# Mutations in an antibody Fv directed at an HTH cro/C1-type domain

The target was a bacterial HTH cro/C1-type domain-containing protein.

Target sequence: MSDDVVHNRIAVLRADRRVSRRGLAEALGVHYQTVGYLERGEYAPSLHLALRIARYFDVPVESVFSLEEFPRLT

Starting Fv sequence: VH: QVQLVQSGAEVKKPGASVKVSCKASGYNVDESEIHWVRQAPGQGLEWMGRIIFSDANTKYAPRLQDRVTMTRDTSTSTVYMELSSLRSEDTAVYYCARLYQSGGELYMYWGQGTTVTVSS VL: DVVMTQSPLSLPVTLGQPASISCKSSQSLVDDEGGNELNWFQQRPGQSPRRLIYEASKRSSGVPDRFSGSGSGTDFTLKISRVEAEDVGVYYCMQDLEEPWTFGQGTRLEIK

Predicted complex (target, then binder):
């Protein structure tokens, strides 16, 4: 449990919606560098922030974050 | 009202360690970046590193990475900076600073500073 | 590390007159979205630093509009349109494009 990796699709969803990292940061109330950290998996967000990200993209939270790898888009 | 309150002044001998606390109050700290910056007497500012409160993720200035450790205590909303193997050149005022963005604005709050004196 | 160089290091100013401080970086501070990662701080005597400007030109909340920042890339300027007695202190530029964050040497502003 403690060494599970949390995968995310923040960068993919942002690109699909044509939202900059600064744009997402403003919507979430976090620093734009924090969005970079999140996208790269450098820290795990709180549950509250994770739910707000999912709401921002209008998708279920499990479409944004998962303990299992997301399919690669090629 | 957001506040960062730091622990009191410390006097240490060379080779000792110091641990400075920075307690946040006034709202939810979970997504806070807490940065540590020091200022030697009569000199400028030096970034030491930062910790992200939610999972204690840290990054340290390369000059200090072998001697600095940052931790946090979720039950008290407190972060700590510990500096080991102290030298006289570590005499400085140590500041914590909180960075967050809300309502489209970027905020930065500073603690009051903690004077650490290292003398032999 | 990115080197930040301020000028002048000492700035005596007459009350009510404008003041200008230059900051130069050893490399471009433009990030991948075109923003300039340059900050200006004020430190009054005996106090903690206070951020005045972020992203080169954005004023922090509560900062009077007599303070303005400009510049891009490697050359940046902080201006005070009319210096007041409360503006006495040391001003620092700082880059946050890359960690470690690095500061300029500081500019001491004094009323002459």
């Amino acid at each position: 449990m403690s060494d599970d990796v949390v995968h995310n699709r923040i960068a993919v969803l942002r690109a699909d919606r044509r939202v900059s990292r600064r744009g997402l940061a403003e919507a979430l109330g976090v620093h734009y560098q924090t969005v970079g950290y999140l996208e790269r998996g450098e820290y795990a967000p709180s549950l509250h922030l994770a739910l707000r990200i999912a709401r921002y993209f209008d998708v279920p939270v499990e479409s944004v974050f998962s303990l299992e790898e997301f399919p690669r888009l090629t | 009202q957001v506040q960062l309150v730091q622990s009191g002044a410390e006097v240490k001998k060379p080779g000792a360690s110091v641990k400075v606390s920075c307690k946040a109050s006034g709202y939810n700290v979970d997504e806070s970046e807490i940065h540590w910056v020091r200022q030697a007497p009569g000199q400028g500012l030096e970034w030491m590193g930062r910790i992200i409160f939610s999972d204690a993720n840290t990054k340290y200035a390369p000059r200090l990475q072998d001697r600095v450790t940052m931790t946090r205590d979720t039950s008290t909303s407190t972060v700590y900076m510990e500096l080991s193997s102290l030298r006289s050149e570590d005499t400085a005022v140590y500041y914590c600073a909180r960075l967050y963005q809300s309502g489209g604005e970027l905020y930065m709050y500073w603690g009051q500073g903690t004077t650490v004196t290292v003398s032999s | 590390d990115v080197v930040m160089t301020q000028s002048p290091l000492s700035l005596p100013v007459t009350l009510g007159q404008p003041a200008s401080i230059s900051c130069k970086s050893s490399q471009s501070l433009v990030d991948d979205e075109g923003g300039n990662e340059l900050n200006w701080f004020q430190q009054r005597p005996g106090q903690s630093p206070r951020r005045l400007i972020y992203e080169a030109s954005k004023r922090s909340s509560g900062v009077p509009d007599r303070f303005s920042g400009s510049g891009s890339g490697t050359d940046f300027t902080l201006k005070i349109s009319r210096v007041e007695a409360e503006d006495v202190g040391v001003y620092y530029c700082m880059q946050d494009l890359e960690e470690p964050w690095t500061f300029g040497q500081g500019t001491r502003l004094e009323i002459k």

Every structure and binding outcome described here was predicted by computation, not measured.

## CDR-H1 and the light-chain loops

The first mutant combined VH E31→D with VL L97→N (numbered sequentially along each chain), and predicted binding went up relative to the starting design. In CDR-H1, E31 had hydrogen-bonded to the side chain and backbone of target S46 and rested against target L49. The shorter aspartate kept these contacts and added a hydrogen bond to target Y43, while VH E33 gained one to the backbone of target T34. VL position 97, in CDR-L3, made no consistent contact with either side chain. The contacts pointed to VH D31, but neither mutation was tested alone. Both were carried forward in the reference, the best design so far.

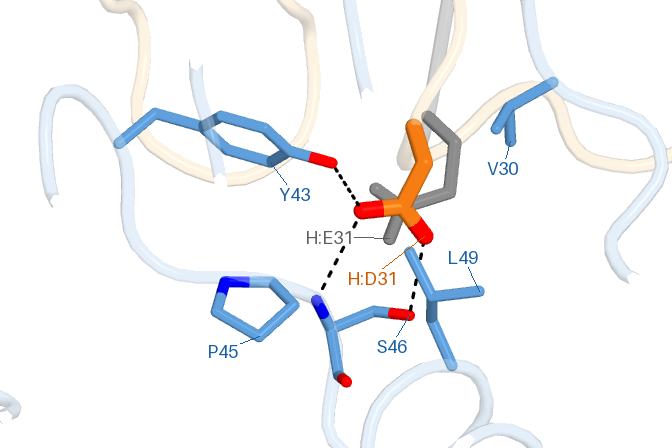
VH E31→D beside target Y43, S46 and L49, with the old side chain in gray, the new one in orange and target residues in blue. Throughout, dashed lines are the polar contacts of just the one model drawn; a bond that most other predictions lack is treated as absent in the text.

VL D32→P produced essentially unaltered binding in the prediction. The CDR-L1 aspartate had formed a salt bridge with target R21, whereas proline made no lasting contact, and the bond from VH E33 to the backbone of target T34 also disappeared. This salt bridge appeared dispensable, and the reference was kept.

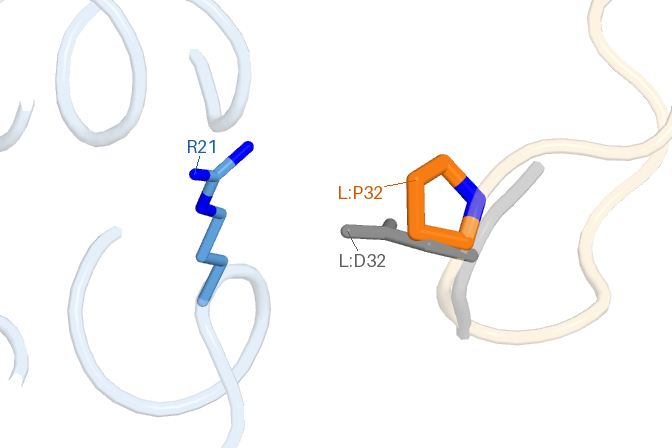
VL D32→P beside target R21.

## Heavy-chain contacts from target H31 to A44

In our computational screen, VH L106→D was predicted to strengthen binding. The CDR-H3 leucine had only lain against target H31. Aspartate preserved that contact and added a hydrogen bond, suggesting that a polar partner suited the imidazole ring better here. Elsewhere, VH R50 gained a salt bridge with target E42, and VH S54 and Q101 settled against target Y43 and H31, respectively. VH E33 lost hydrogen bonds to target H31 and the T34 backbone. This mutant became the reference.

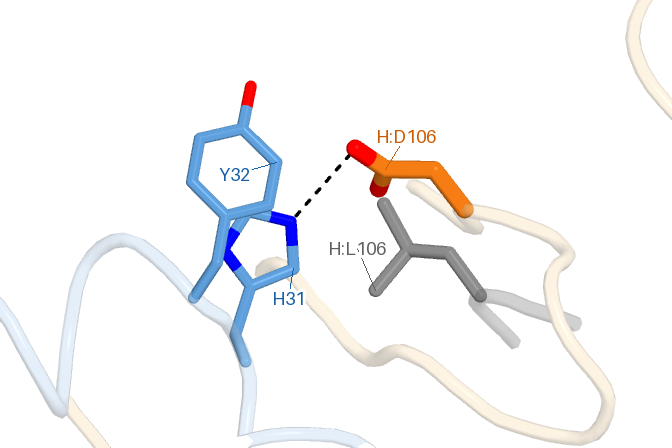
VH L106→D beside target H31 and Y32.

Computationally, the binder carrying VH E33→A compared favorably with the reference. The CDR-H1 glutamate had hydrogen-bonded to target T34 and packed against target Y37, which alanine merely grazed. However, VH D31 now formed a backbone hydrogen bond to target T34 and packed against target Y43. Removing a long, charged side chain may have let the loop sit better, or spared the cost of stripping water from a carboxylate. The mutation was adopted into the reference.

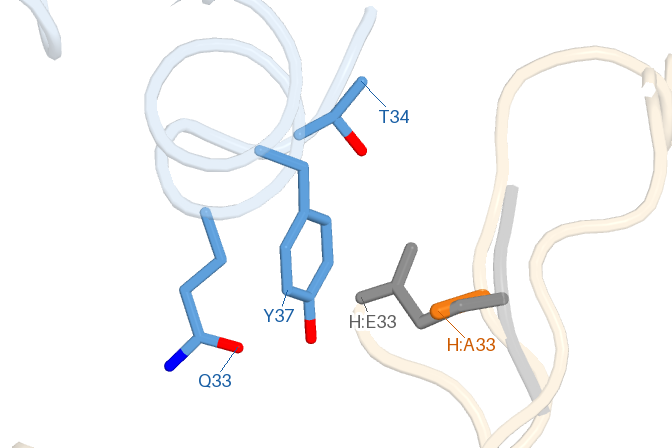
VH E33→A beside target Q33, T34 and Y37.

Following VH D55→I, the target was expected to be bound less well than by the reference. The CDR-H2 aspartate had contacted target Y43 and hydrogen-bonded to the backbone of target A44. Isoleucine packed against target Y43 and S46, but its side chain could not supply that bond. VH D31 also lost its contacts with target T34 and Y43 while gaining one with V30. Hydrophobic contact apparently did not replace the polar interactions, and the mutation was dropped.

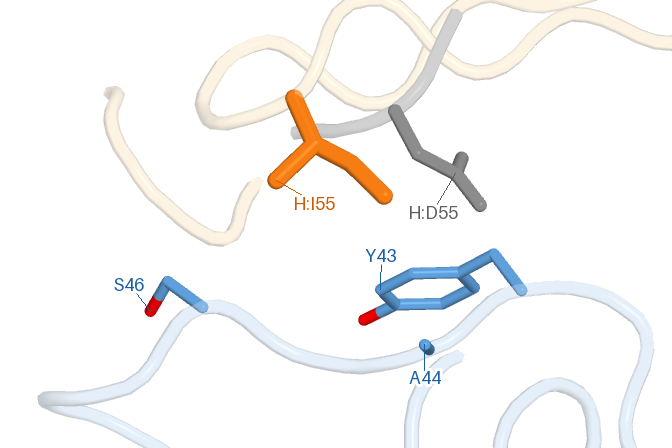
VH D55→I beside target Y43, A44 and S46.

Set against the reference, the VH L99→D mutant was the weaker predicted binder. Both side chains at this CDR-H3 position lay against target H31, but unlike VH D106, this aspartate gained no hydrogen bond. The loop also lost the bonds from VH Q101 to the backbone of target R22 and from the VH G103 backbone to target E26. A charge without a partner may have unsettled the loop. Leucine was retained.

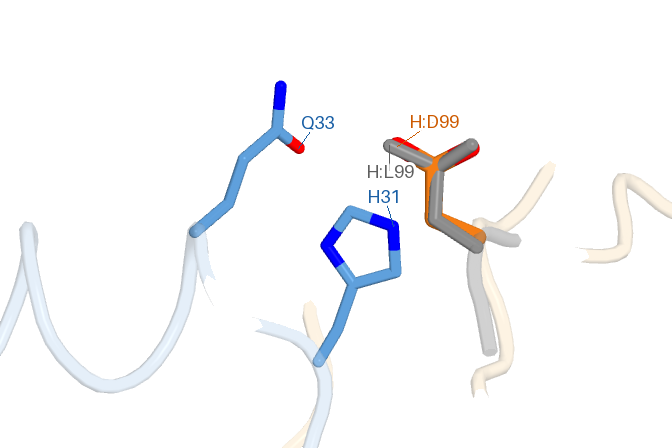
VH L99→D beside target H31 and Q33.

## Light-chain side chains around target R22

With VL E55→Q on the binder, predicted binding was flat against the reference. Replacing the CDR-L2 carboxylate with a neutral amide removed a salt bridge to target R22 and left only glancing contact with target R22 and Y32. VH Q101 also lost its bond to the backbone of that arginine. Other acidic VL residues around it plausibly cushioned the loss. The reference stayed the same.

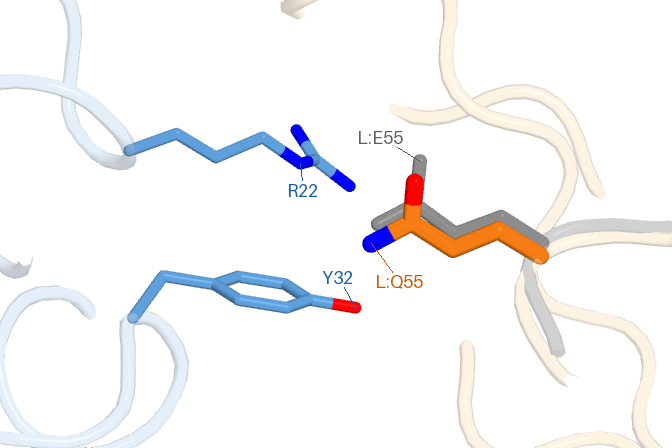
VL E55→Q beside target R22 and Y32.

VL E37→A produced no appreciable change in modelled binding. The CDR-L1 glutamate had formed a salt bridge with target R22 and had both hydrogen-bonded to and packed against target Y32. Alanine kept none of this. The bond from VH Q101 to the target R22 backbone and the salt bridge from VL D31 to target R21 were lost too. The contacts did not explain why so much could be removed at no evident cost. The mutation was not adopted.

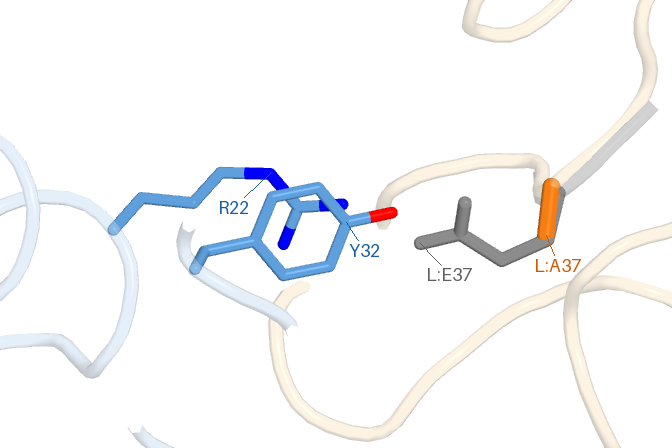
VL E37→A beside target R22 and Y32.

## The first and third CDRs of both chains

VH D30→L was predicted to leave binding unchanged. This CDR-H1 aspartate had only brushed target S46, and leucine made fuller contact with it. VH S54 gained a hydrogen bond to the target S46 backbone, while VH D31 lost its backbone bond to target T34. The gains and the loss may have cancelled, and the reference was retained.

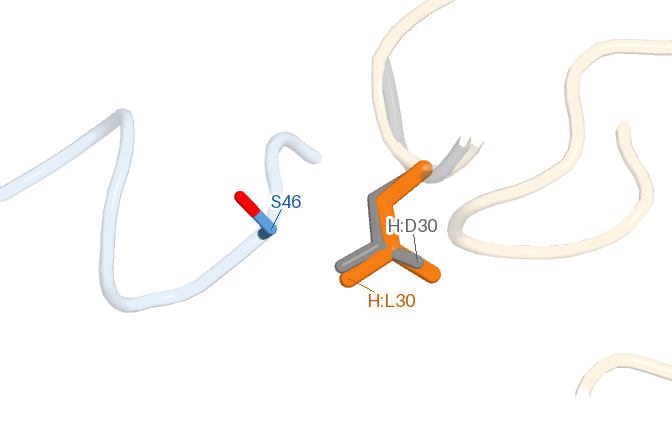
VH D30→L beside target S46.

Computationally, the binder carrying VH G103→F bound comparably to the reference. This CDR-H3 position hydrogen-bonded to target E26 through its backbone, which phenylalanine did just as glycine had. The added ring found no partner on the target, consistent with the lack of benefit. Glycine was kept.

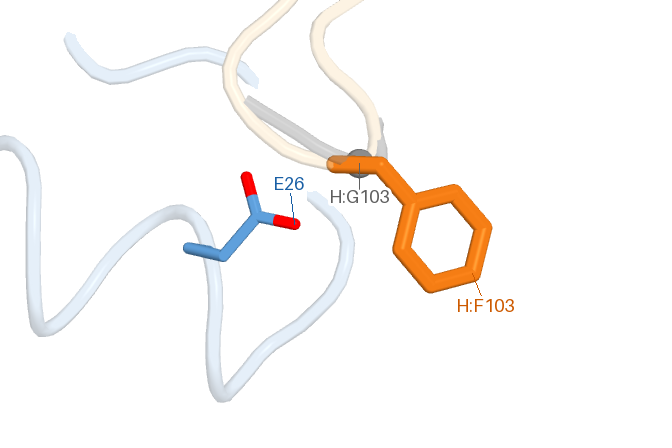
VH G103→F beside target E26.

After VL D31→G, the target was expected to be bound about as well as by the reference. The CDR-L1 aspartate had formed salt bridges with target R21 and R22, and glycine made no persistent contact. Neighboring acidic residues still engaged these arginines, which again suggested redundancy in the charged patch. The mutation was not carried forward.

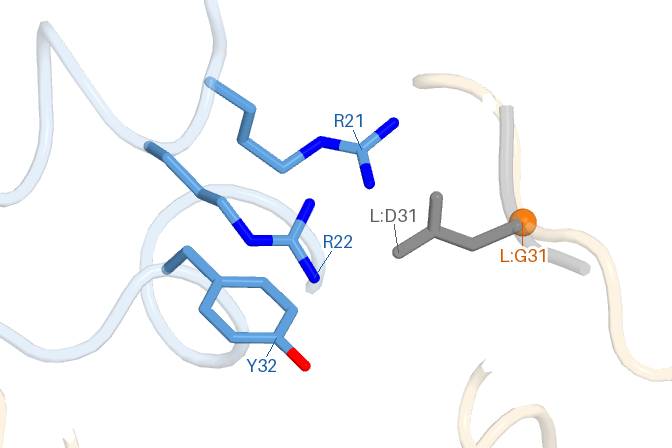
VL D31→G beside target R21, R22 and Y32.

The VL D96→H mutant and the reference were predicted to bind about equally. In CDR-L3, aspartate had hydrogen-bonded to target Q33 through both its backbone and its side chain. Histidine preserved the backbone bond and exchanged the side-chain bond for packing, apparently an even trade. The reference was unchanged.

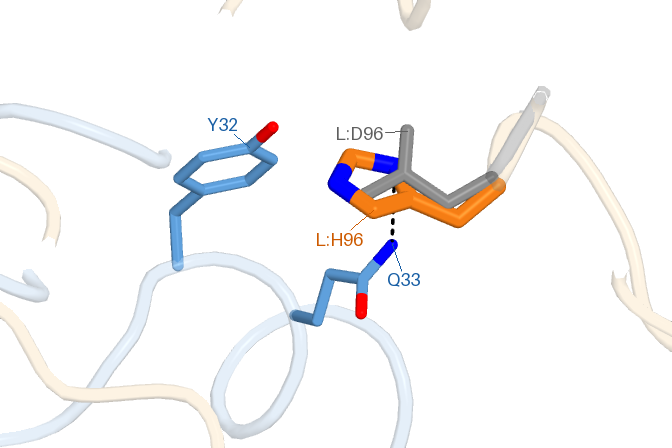
VL D96→H beside target Y32 and Q33.

## The heavy-chain surface facing target Y37 and Y43

With VH D31→F and VH R50→D together on the binder, predicted binding fell sharply. In CDR-H1, D31 had hydrogen-bonded to target T34, Y43 and S46, and in CDR-H2, R50 had lain against target Y37 and paired with target E42. The mutant could not be placed reliably on the target, so its contacts were unknown. Phenylalanine lacks the polar side chain of aspartate, and an acid at VH 50 might repel target E42, but the damage could not be assigned to either mutation. Both were discarded.

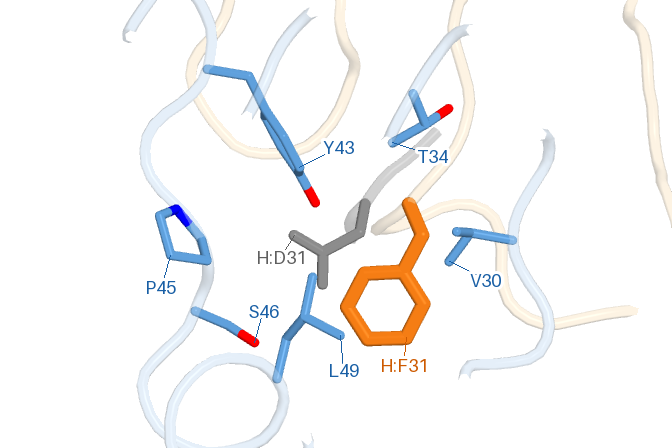
VH D31→F beside target T34, Y43, S46 and L49.

VH I52→G produced weaker computed binding. The CDR-H2 isoleucine had packed against target Y37 and Y43, whereas glycine scarcely reached the latter. CDR-H1 contacts shifted as well: VH D31 lost target T34 and Y43 and formed a salt bridge with target R52. New hydrogen bonds joined VH N28 to the target G29 backbone and the VH D30 backbone to target Y43. These seemingly did not compensate for the missing nonpolar bulk against the tyrosines, and isoleucine was retained.

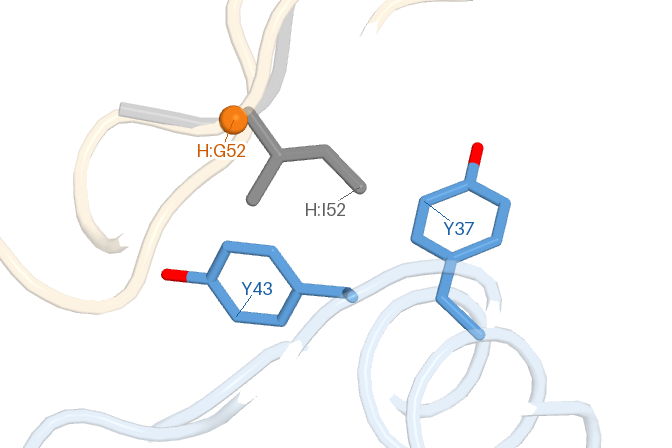
VH I52→G beside target Y37 and Y43.

In the screen, VH I52→M combined with VH G103→Y was predicted to leave binding about the same. Methionine maintained the packing against target Y37 and Y43. Tyrosine at VH 103 lost the backbone bond to target E26 and only skimmed that residue. The bonds from VH D31 to target T34 and from VH Q101 to target R22 were also absent. The result fitted a need for hydrophobic bulk at VH 52, although neither mutation was isolated. Neither was adopted.

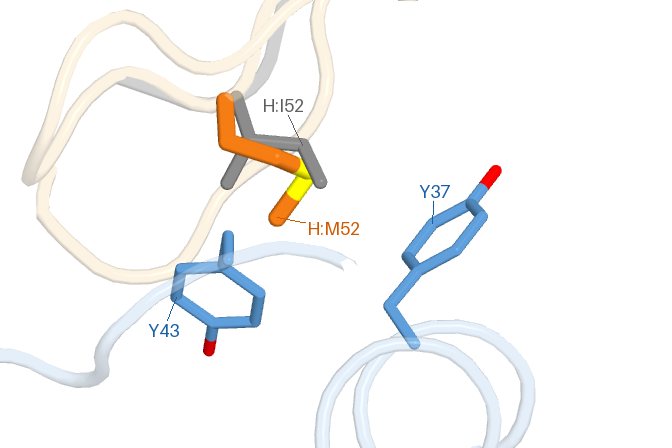
VH I52→M beside target Y37 and Y43.

Computationally, the binder carrying VH D55→S compared very unfavorably with the reference. Serine lost the hydrogen bond to the target A44 backbone and made only marginal contact with target Y43. VH S54 also lost its bond to target A44, and VH D31 its bonds to target S46. Isoleucine at VH 55 had at least preserved the packing on target Y43, which may explain why serine fared worse. Aspartate remained in the reference.

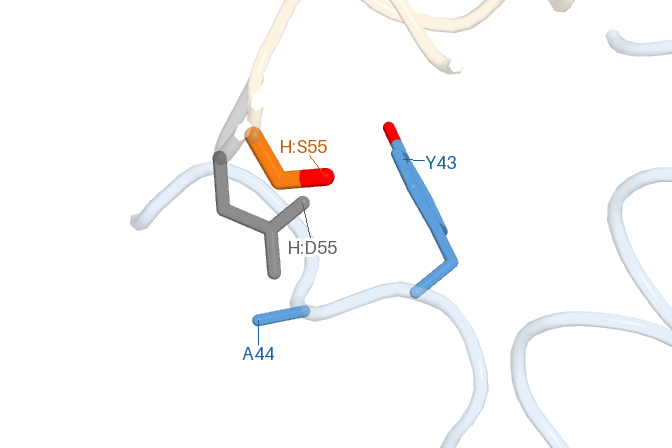
VH D55→S beside target Y43 and A44.

Following VH D55→I together with VH Y107→G, the target was expected to be bound far less well than by the reference. Isoleucine again contacted target Y43 and S46 without bonding to A44. VH D31 again exchanged target T34 and Y43 for V30, this time adding a salt bridge to target R52. VH position 107, in CDR-H3, had no stable target contact before or after. Because the drop exceeded that for VH D55→I alone, VH Y107 may have supported the binder's own loop structure, though the contacts did not establish this. The pair was rejected.

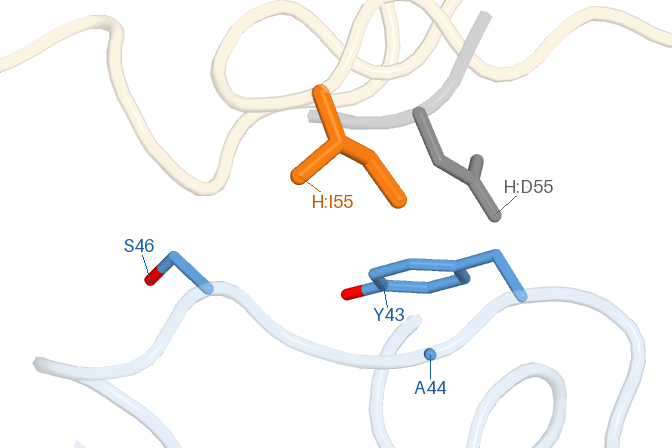
VH D55→I, from the double mutant, beside target Y43, A44 and S46.

## CDR-L1 at target R22 and Y32

Set side by side, the VL E37→I mutant and the reference had about the same predicted binding. Isoleucine gave up the salt bridge to target R22 and the hydrogen bond to target Y32, touching both residues only lightly. As with alanine, the carboxylate at this position appeared unnecessary, and a larger nonpolar group brought no advantage. The reference was kept.

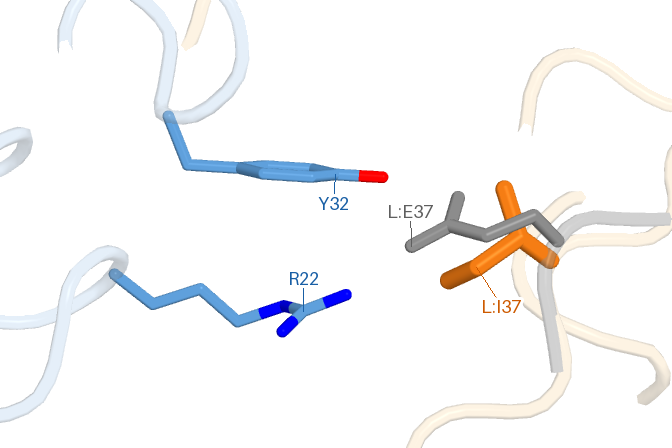
VL E37→I beside target R22 and Y32.

## The interface as a whole

The best design carried VH E31→D, VH E33→A, VH L106→D and VL L97→N. It was predicted to bind far better than the starting Fv, and its interface was modelled with confidence.

Final Fv sequence: VH: QVQLVQSGAEVKKPGASVKVSCKASGYNVDDSAIHWVRQAPGQGLEWMGRIIFSDANTKYAPRLQDRVTMTRDTSTSTVYMELSSLRSEDTAVYYCARLYQSGGEDYMYWGQGTTVTVSS VL: DVVMTQSPLSLPVTLGQPASISCKSSQSLVDDEGGNELNWFQQRPGQSPRRLIYEASKRSSGVPDRFSGSGSGTDFTLKISRVEAEDVGVYYCMQDNEEPWTFGQGTRLEIK

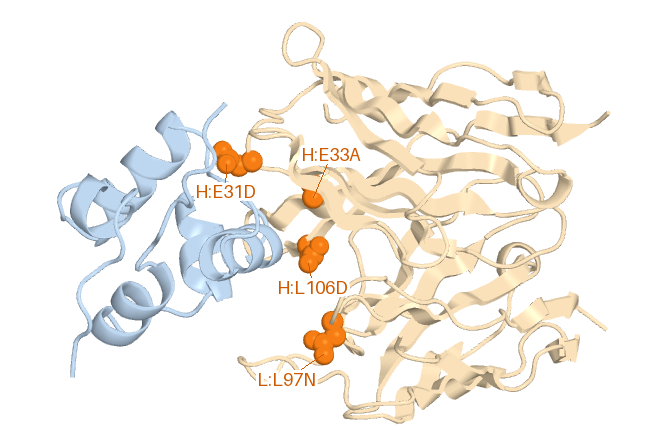
The final complex, with the target in pale blue, the binder in pale orange and the side chains that differ from the start as orange spheres.

The predictions favored a binder anchored by its heavy chain on target Y37 and the loop from E42 to S46. Aspartate was preferred at VH 55, where it both bonded to the target A44 backbone and contacted Y43. The best design also had aspartate at VH 31, bonded to target Y43 and S46, and arginine at VH 50, paired with target E42, although these positions were only changed alongside others. VH 52 called for a sizeable hydrophobic side chain against the target tyrosines, and alanine outperformed glutamate at VH 33. Around target H31, the preference depended on position: a hydrogen-bonding aspartate at VH 106, but leucine at VH 99.

The light chain offered an acidic patch to target R21 and R22, in which VL D31, D32, E37 and E55 could each be replaced with little predicted effect. Their joint removal was not tested, nor was VL E33, which paired with target R14 and R22. Larger side chains at VH 30 and 103 brought no gain. The predictions argued against removing the side chain at VH 52, placing isoleucine or serine at VH 55, introducing aspartate at VH 99, or combining phenylalanine at VH 31 with aspartate at VH 50. They also favored leaving VH Y107 in place, even though it made no regular contact with the target.